The problem at this site on an MBL fold metallo-hydrolase from a Marinimicrobia bacterium was one of mixed chemistry. Acidic, basic and nonpolar side chains lay close together, and a binder had to cover them while compensating any polar group it stripped of water.

Target sequence: MTPKITPTVDHWLNTGELKVGDFLIQCVETPGHTPGGTCLVINDHVFTGDTIFAGSVGRTDLPGGDWNTLCESLVKAMKEIPGDYILHPGHGLHTTLKNEMLKNPFLIPLLKRVNS

Starting binder, a 125-residue nanobody (VHH): QVQLVESGGGLVQAGGSLRLSCAASGRTSFRFADGWFRQAPGKEREFVAAIRRIGGRTYYADSVKGRFTISRDNAKNTVYLQMNSLKPEDTAVYYCAAERRNLDDVTTPENYDYWGQGTQVTVSS

All structures were models, and all effects on binding were predictions from scoring them, not measurements. Residues were numbered sequentially along each chain, not by an antibody scheme.

Trial 1 introduced E99L in CDR3. The starting design had no reliable pose, so Glu99 had no assignable contacts. The variant was predicted to bind far more tightly and became the current lead. Leu99 made no persistent contact with the target, which suggested an indirect effect, perhaps on the conformation of CDR3.

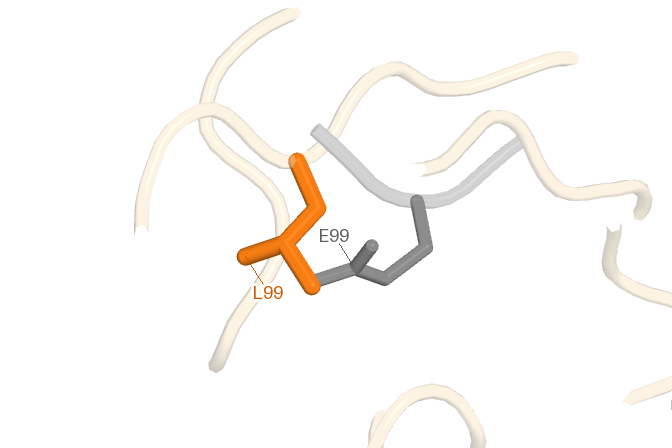
E99L, with no target residue close enough to draw; in the close-ups, old side chains are gray, new ones orange and target residues blue. Dashes in these pictures mark polar contacts in a single prediction; the discussion ignores those that don't recur across predictions.

Trial 2 tested R53W in CDR2, where the backbone of Arg53 hydrogen-bonded to target Gln26. Modelled binding was much looser than for the current lead. No reliable pose remained, possibly because a rigid indole could not be accommodated where the flexible, charged arginine had been.

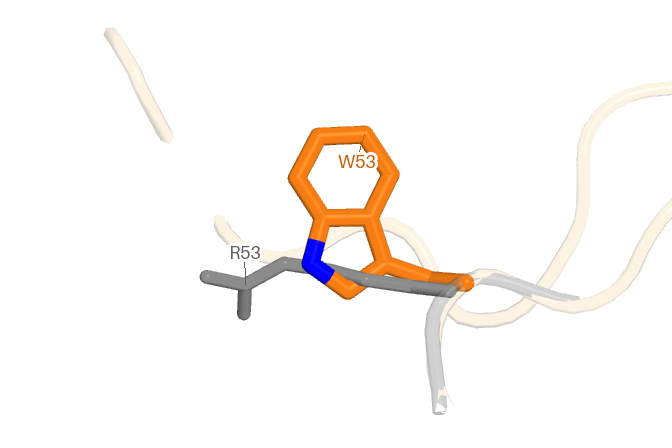
R53W, with no target residue near enough to show.

Trial 3, F30S, replaced a CDR1 ring that rested against target Glu80. The predicted interaction was weaker than that of the current lead. Ser30 held no steady contact, and binder Arg52 lost its salt bridge to target Asp84, although binder Arg57 gained packing against target Tyr85. The ring may have helped seat the neighboring loops.

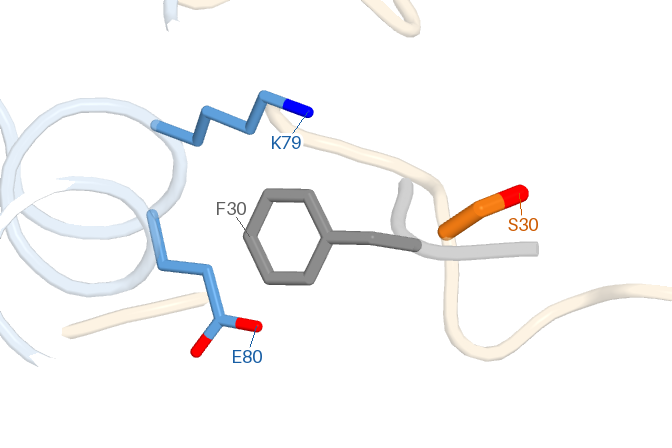
F30S with target Lys79 and Glu80.

Trial 4 made I54F in CDR2. Ile54 packed against target Val41 and Pro82, and its backbone hydrogen-bonded to target Tyr85. The variant was a far weaker predicted hit and could not be placed with confidence. This nonpolar patch apparently suited an aliphatic chain better than a broad aromatic ring.

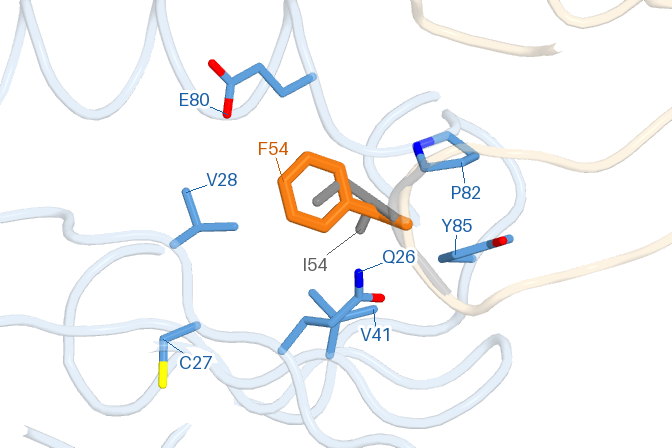
I54F with target Gln26, Cys27, Val28, Val41, Glu80, Pro82 and Tyr85.

Trial 5 introduced G55K at the next CDR2 position, where the glycine backbone hydrogen-bonded to target Gln26. Against the current lead, the variant was expected to bind much more weakly. It had no dependable pose. Glycine permits close approach and unusual backbone angles, and lysine could have compromised either.

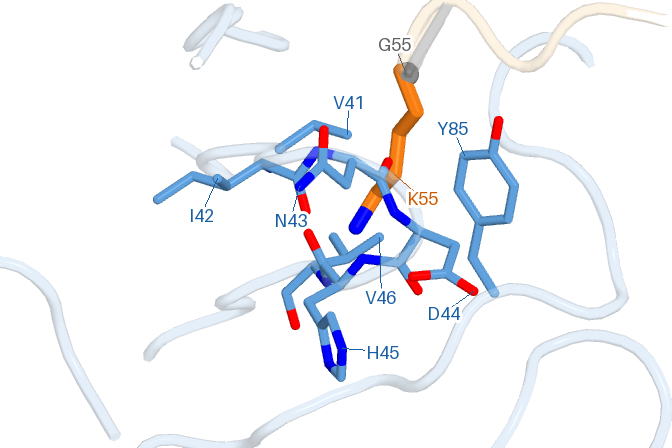
G55K laid onto the earlier design's pose, with target Val41, Ile42, Asn43, Asp44, His45, Val46 and Tyr85.

Trial 6, F30M, returned to the CDR1 phenylalanine that contacted target Glu80. In the model, this binder held the target more loosely. Met30, like serine, kept no stable contact, suggesting that hydrophobicity alone did not substitute for the ring in this background.

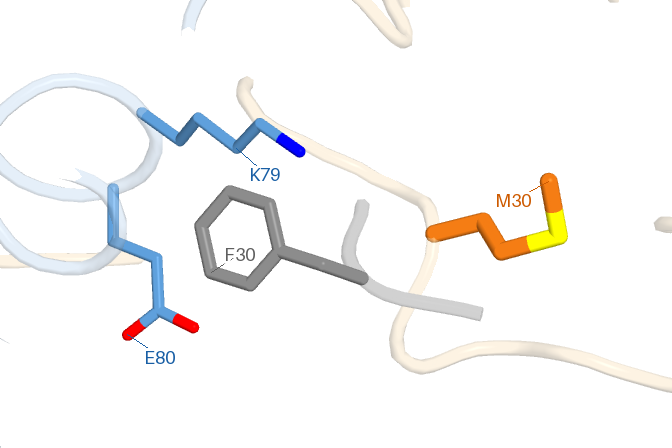
F30M beside target Lys79 and Glu80.

Trial 7 placed G55L at the glycine bonded to target Gln26. The computed interaction was far weaker than that of the current lead. The binder adopted a different pose, in which Leu55 packed against target Gly16 and Val28 and made a backbone hydrogen bond to target Glu80. These contacts probably reflected displacement from a site with no room for the side chain.

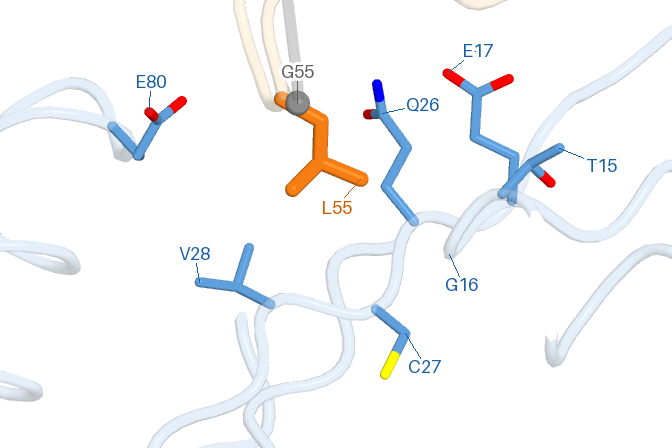
G55L with the old binder laid onto the new pose, showing target Thr15, Gly16, Glu17, Gln26, Cys27, Val28 and Glu80.

Trial 8 tested G55F, again at the backbone contact with target Gln26. This binder was a much weaker hit in the prediction, and no credible pose emerged. Charged, aliphatic and aromatic replacements had fared alike, pointing to a geometric constraint.

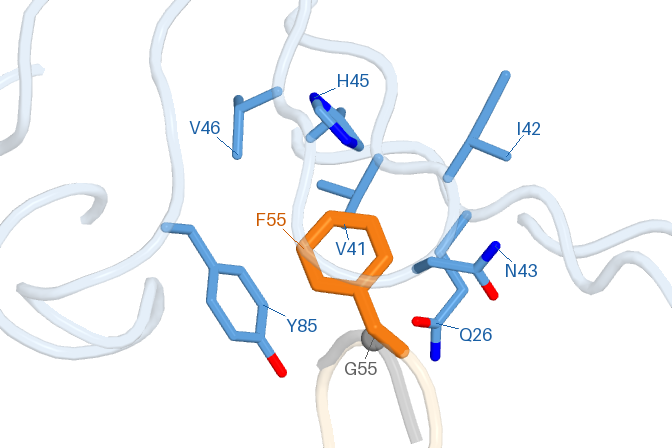
G55F superimposed on the earlier design's pose, with target Gln26, Val41, Ile42, Asn43, His45, Val46 and Tyr85.

Trial 9, I54M, altered the CDR2 side chain lying on target Val41 and Pro82. The variant and the current lead were predicted to bind about equally, and Ile54 was retained. Met54 preserved that packing and the backbone bond to target Tyr85, and also reached target Gln26 and Val28. A flexible nonpolar chain seemed to fit, though its added reach brought no evident benefit.

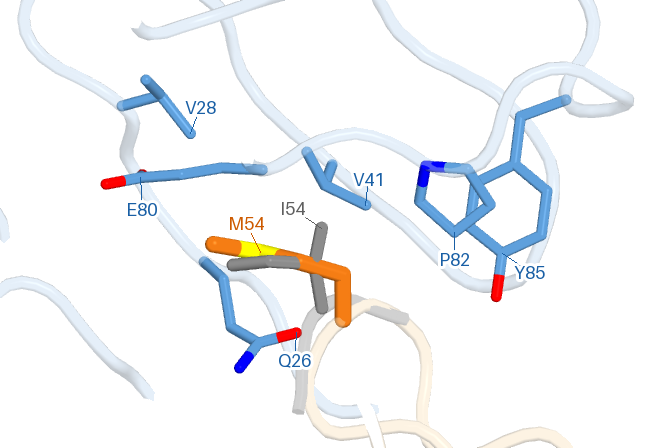
I54M with target Gln26, Val28, Val41, Glu80, Pro82 and Tyr85.

Trial 10 combined F30L/F32I in CDR1, where Phe30 touched target Glu80 and Phe32 touched target Pro82. Modelled binding was tighter, and the double mutant became the current lead. Leu30 made no lasting contact, while Ile32 and binder Ile54 now packed against target Glu80. The salt bridge from binder Arg52 to target Asp84 was lost, as was the hydrogen bond from binder Asn102 to the backbone of target Lys79. Repacking around Glu80 may have outweighed these losses, but neither mutation could be credited alone.

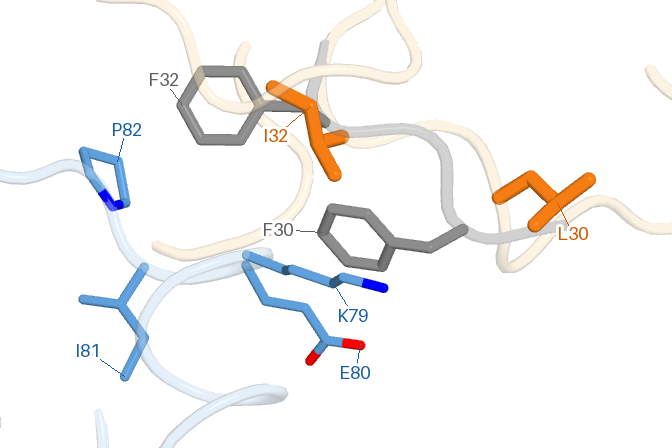
F30L/F32I with target Lys79, Glu80, Ile81 and Pro82.

Trial 11 made D104Y in CDR3, where Asp104 formed a salt bridge with target Lys98. The predicted interaction was much weaker than that of the current lead. The pose shifted, with Tyr104 against target Lys19 and Leu24 and its backbone bonded to that of target Asp22. Binder Arg57 lost its salt bridge to target Asp44, and binder Asn74 and Asn102 lost their packing on target Glu17 and Lys79, respectively. The original charge pair had probably helped hold the binder in register.

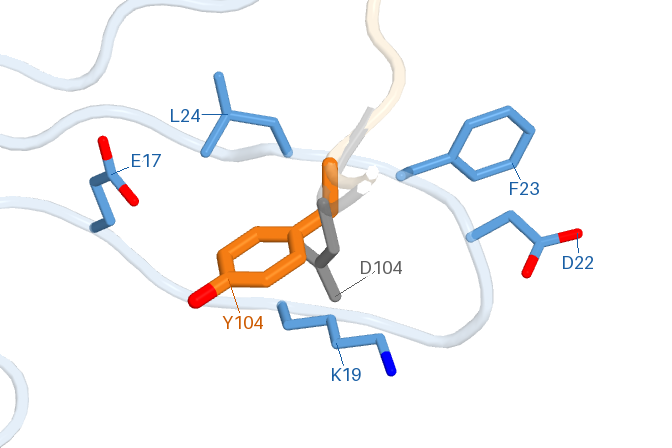
D104Y with the old binder laid onto the new pose, showing target Glu17, Lys19, Asp22, Phe23 and Leu24.

Trial 12, L30S, changed a CDR1 leucine that had no steady partner on the target. The variant was a comparable predicted hit and was not carried forward. Ser30 likewise made no lasting contact. Serine had been costly in place of phenylalanine, but with Ile32 now against target Glu80, position 30 appeared to matter less.

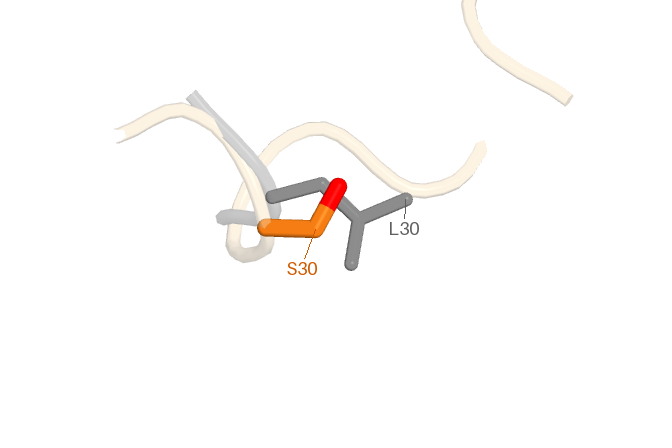
L30S, with no target residue within drawing range.

Trial 13 introduced D113G at a CDR3 residue with no persistent target contact. The variant was expected to bind about as well as the current lead, which was kept. Gly113 also stayed out of the interface. Arg72 of the binder framework gained a salt bridge to target Glu17, apparently to little effect.

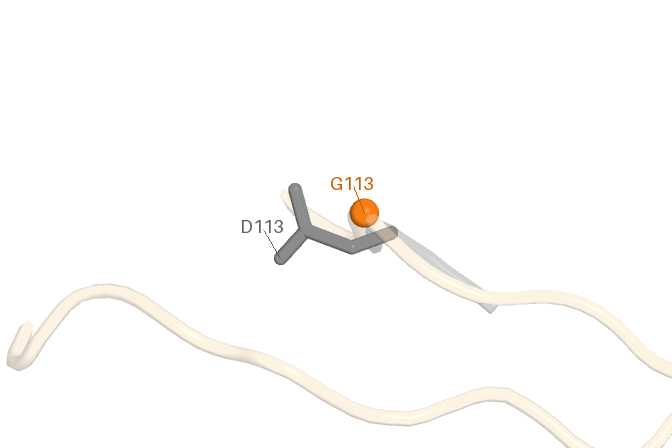
D113G, with no target residue close enough to appear.

Trial 14 tested G55Q at the CDR2 glycine, whose backbone still bonded to target Gln26. Predicted binding was far looser, and the model settled on no reliable pose. A neutral polar side chain thus did no better than the earlier replacements, consistent with a need for glycine itself.

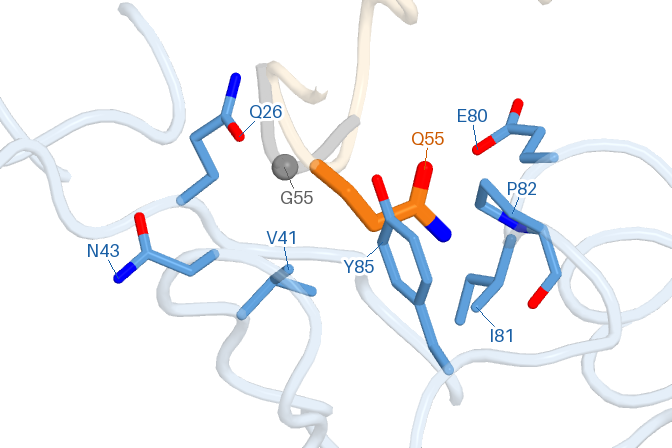
G55Q laid onto the earlier design's pose, with target Gln26, Val41, Asn43, Glu80, Ile81, Pro82 and Tyr85.

Trial 15 made I54N. In the current lead, Ile54 packed against target Val41, Glu80 and Pro82 and kept its backbone bond to target Tyr85. The modelled interaction was far weaker, with no well-defined pose. Asparagine is close to isoleucine in size, so the likely cause was a polar amide on a nonpolar patch.

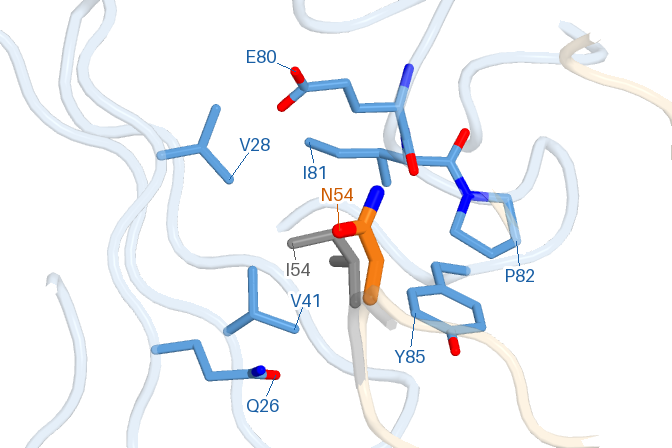
I54N overlaid on the earlier design's pose, with target Gln26, Val28, Val41, Glu80, Ile81, Pro82 and Tyr85.

Trial 16, D34M, replaced a CDR1 aspartate that made no stable contact with the target. The variant was a stronger predicted hit and became the current lead. Met34 made no such contact either. Binder Arg72 gained the salt bridge to target Glu17, but the same bridge had accompanied D113G without benefit, so the contacts did not explain the gain. Better packing within the nanobody was one possibility.

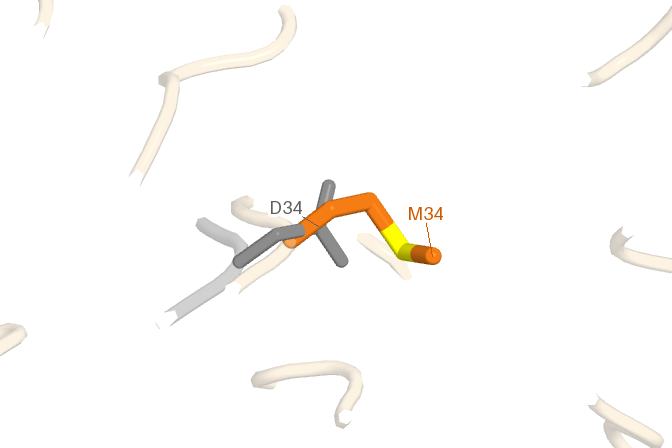
D34M, with no target residue near enough to draw.

Trial 17 introduced R53S in CDR2. Arg53 now formed a salt bridge with target Glu80 as well as its backbone bond to target Gln26. The variant was predicted to bind more weakly than the current lead. Ser53 kept the backbone bond, but the bridge to Glu80 disappeared, along with that between binder Arg72 and target Glu17. Together with R53W, this suggested that the long, cationic side chain contributed in its own right.

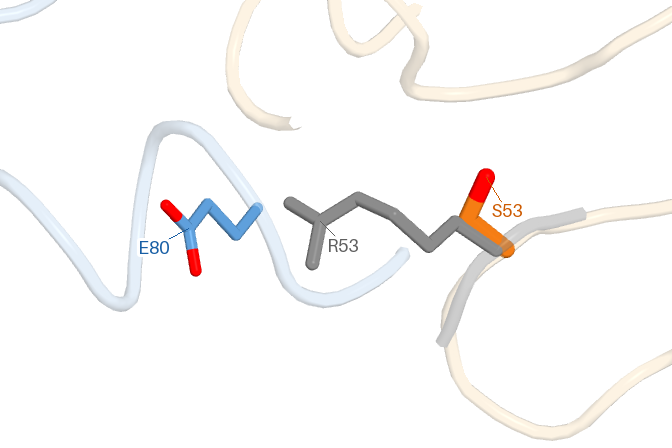
R53S with target Glu80.

The best design overall was that of trial 16, carrying F30L/F32I/D34M/E99L. It had a confidently modelled interface and was predicted to bind far better than the starting nanobody.

Final sequence: QVQLVESGGGLVQAGGSLRLSCAASGRTSLRIAMGWFRQAPGKEREFVAAIRRIGGRTYYADSVKGRFTISRDNAKNTVYLQMNSLKPEDTAVYYCAALRRNLDDVTTPENYDYWGQGTQVTVSS

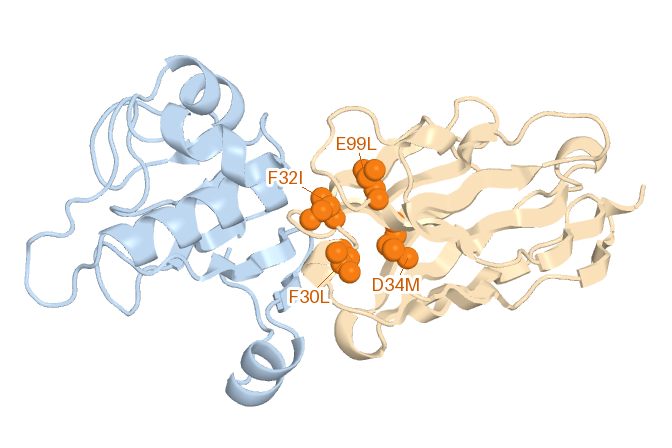
The final complex, with the target pale blue, the binder pale orange and side chains that differ from the start as orange spheres.

The predictions favored an interface centered on binder CDR2. Position 53 was best as arginine, opposite target Glu80. Position 54 needed a nonpolar, nonaromatic chain, isoleucine or methionine, against target Val41 and Pro82, and position 55 needed glycine. The backbone of this segment hydrogen-bonded to target Gln26 and Tyr85. In CDR3, aspartate was favored at position 104, paired with target Lys98.

Other contacts in the final model were not tested by mutation. Binder Arg52 lay against target Pro82, and binder Arg57 bridged target Asp44 and Asp84 while packing on Tyr85. Framework Arg72 and Asn74 engaged target Glu17, and binder Asn102 hydrogen-bonded to the backbone of target Met78 and Ile81 and rested on Lys79.

Away from these contacts, the predictions favored nonpolar residues over acids at binder positions 34 and 99, and the combination of Leu30 and Ile32, in which position 30 also tolerated serine. They disfavored any side chain tried at 55, an aromatic ring or polar amide at 54, loss of arginine at 53, and tyrosine in place of the acid at 104.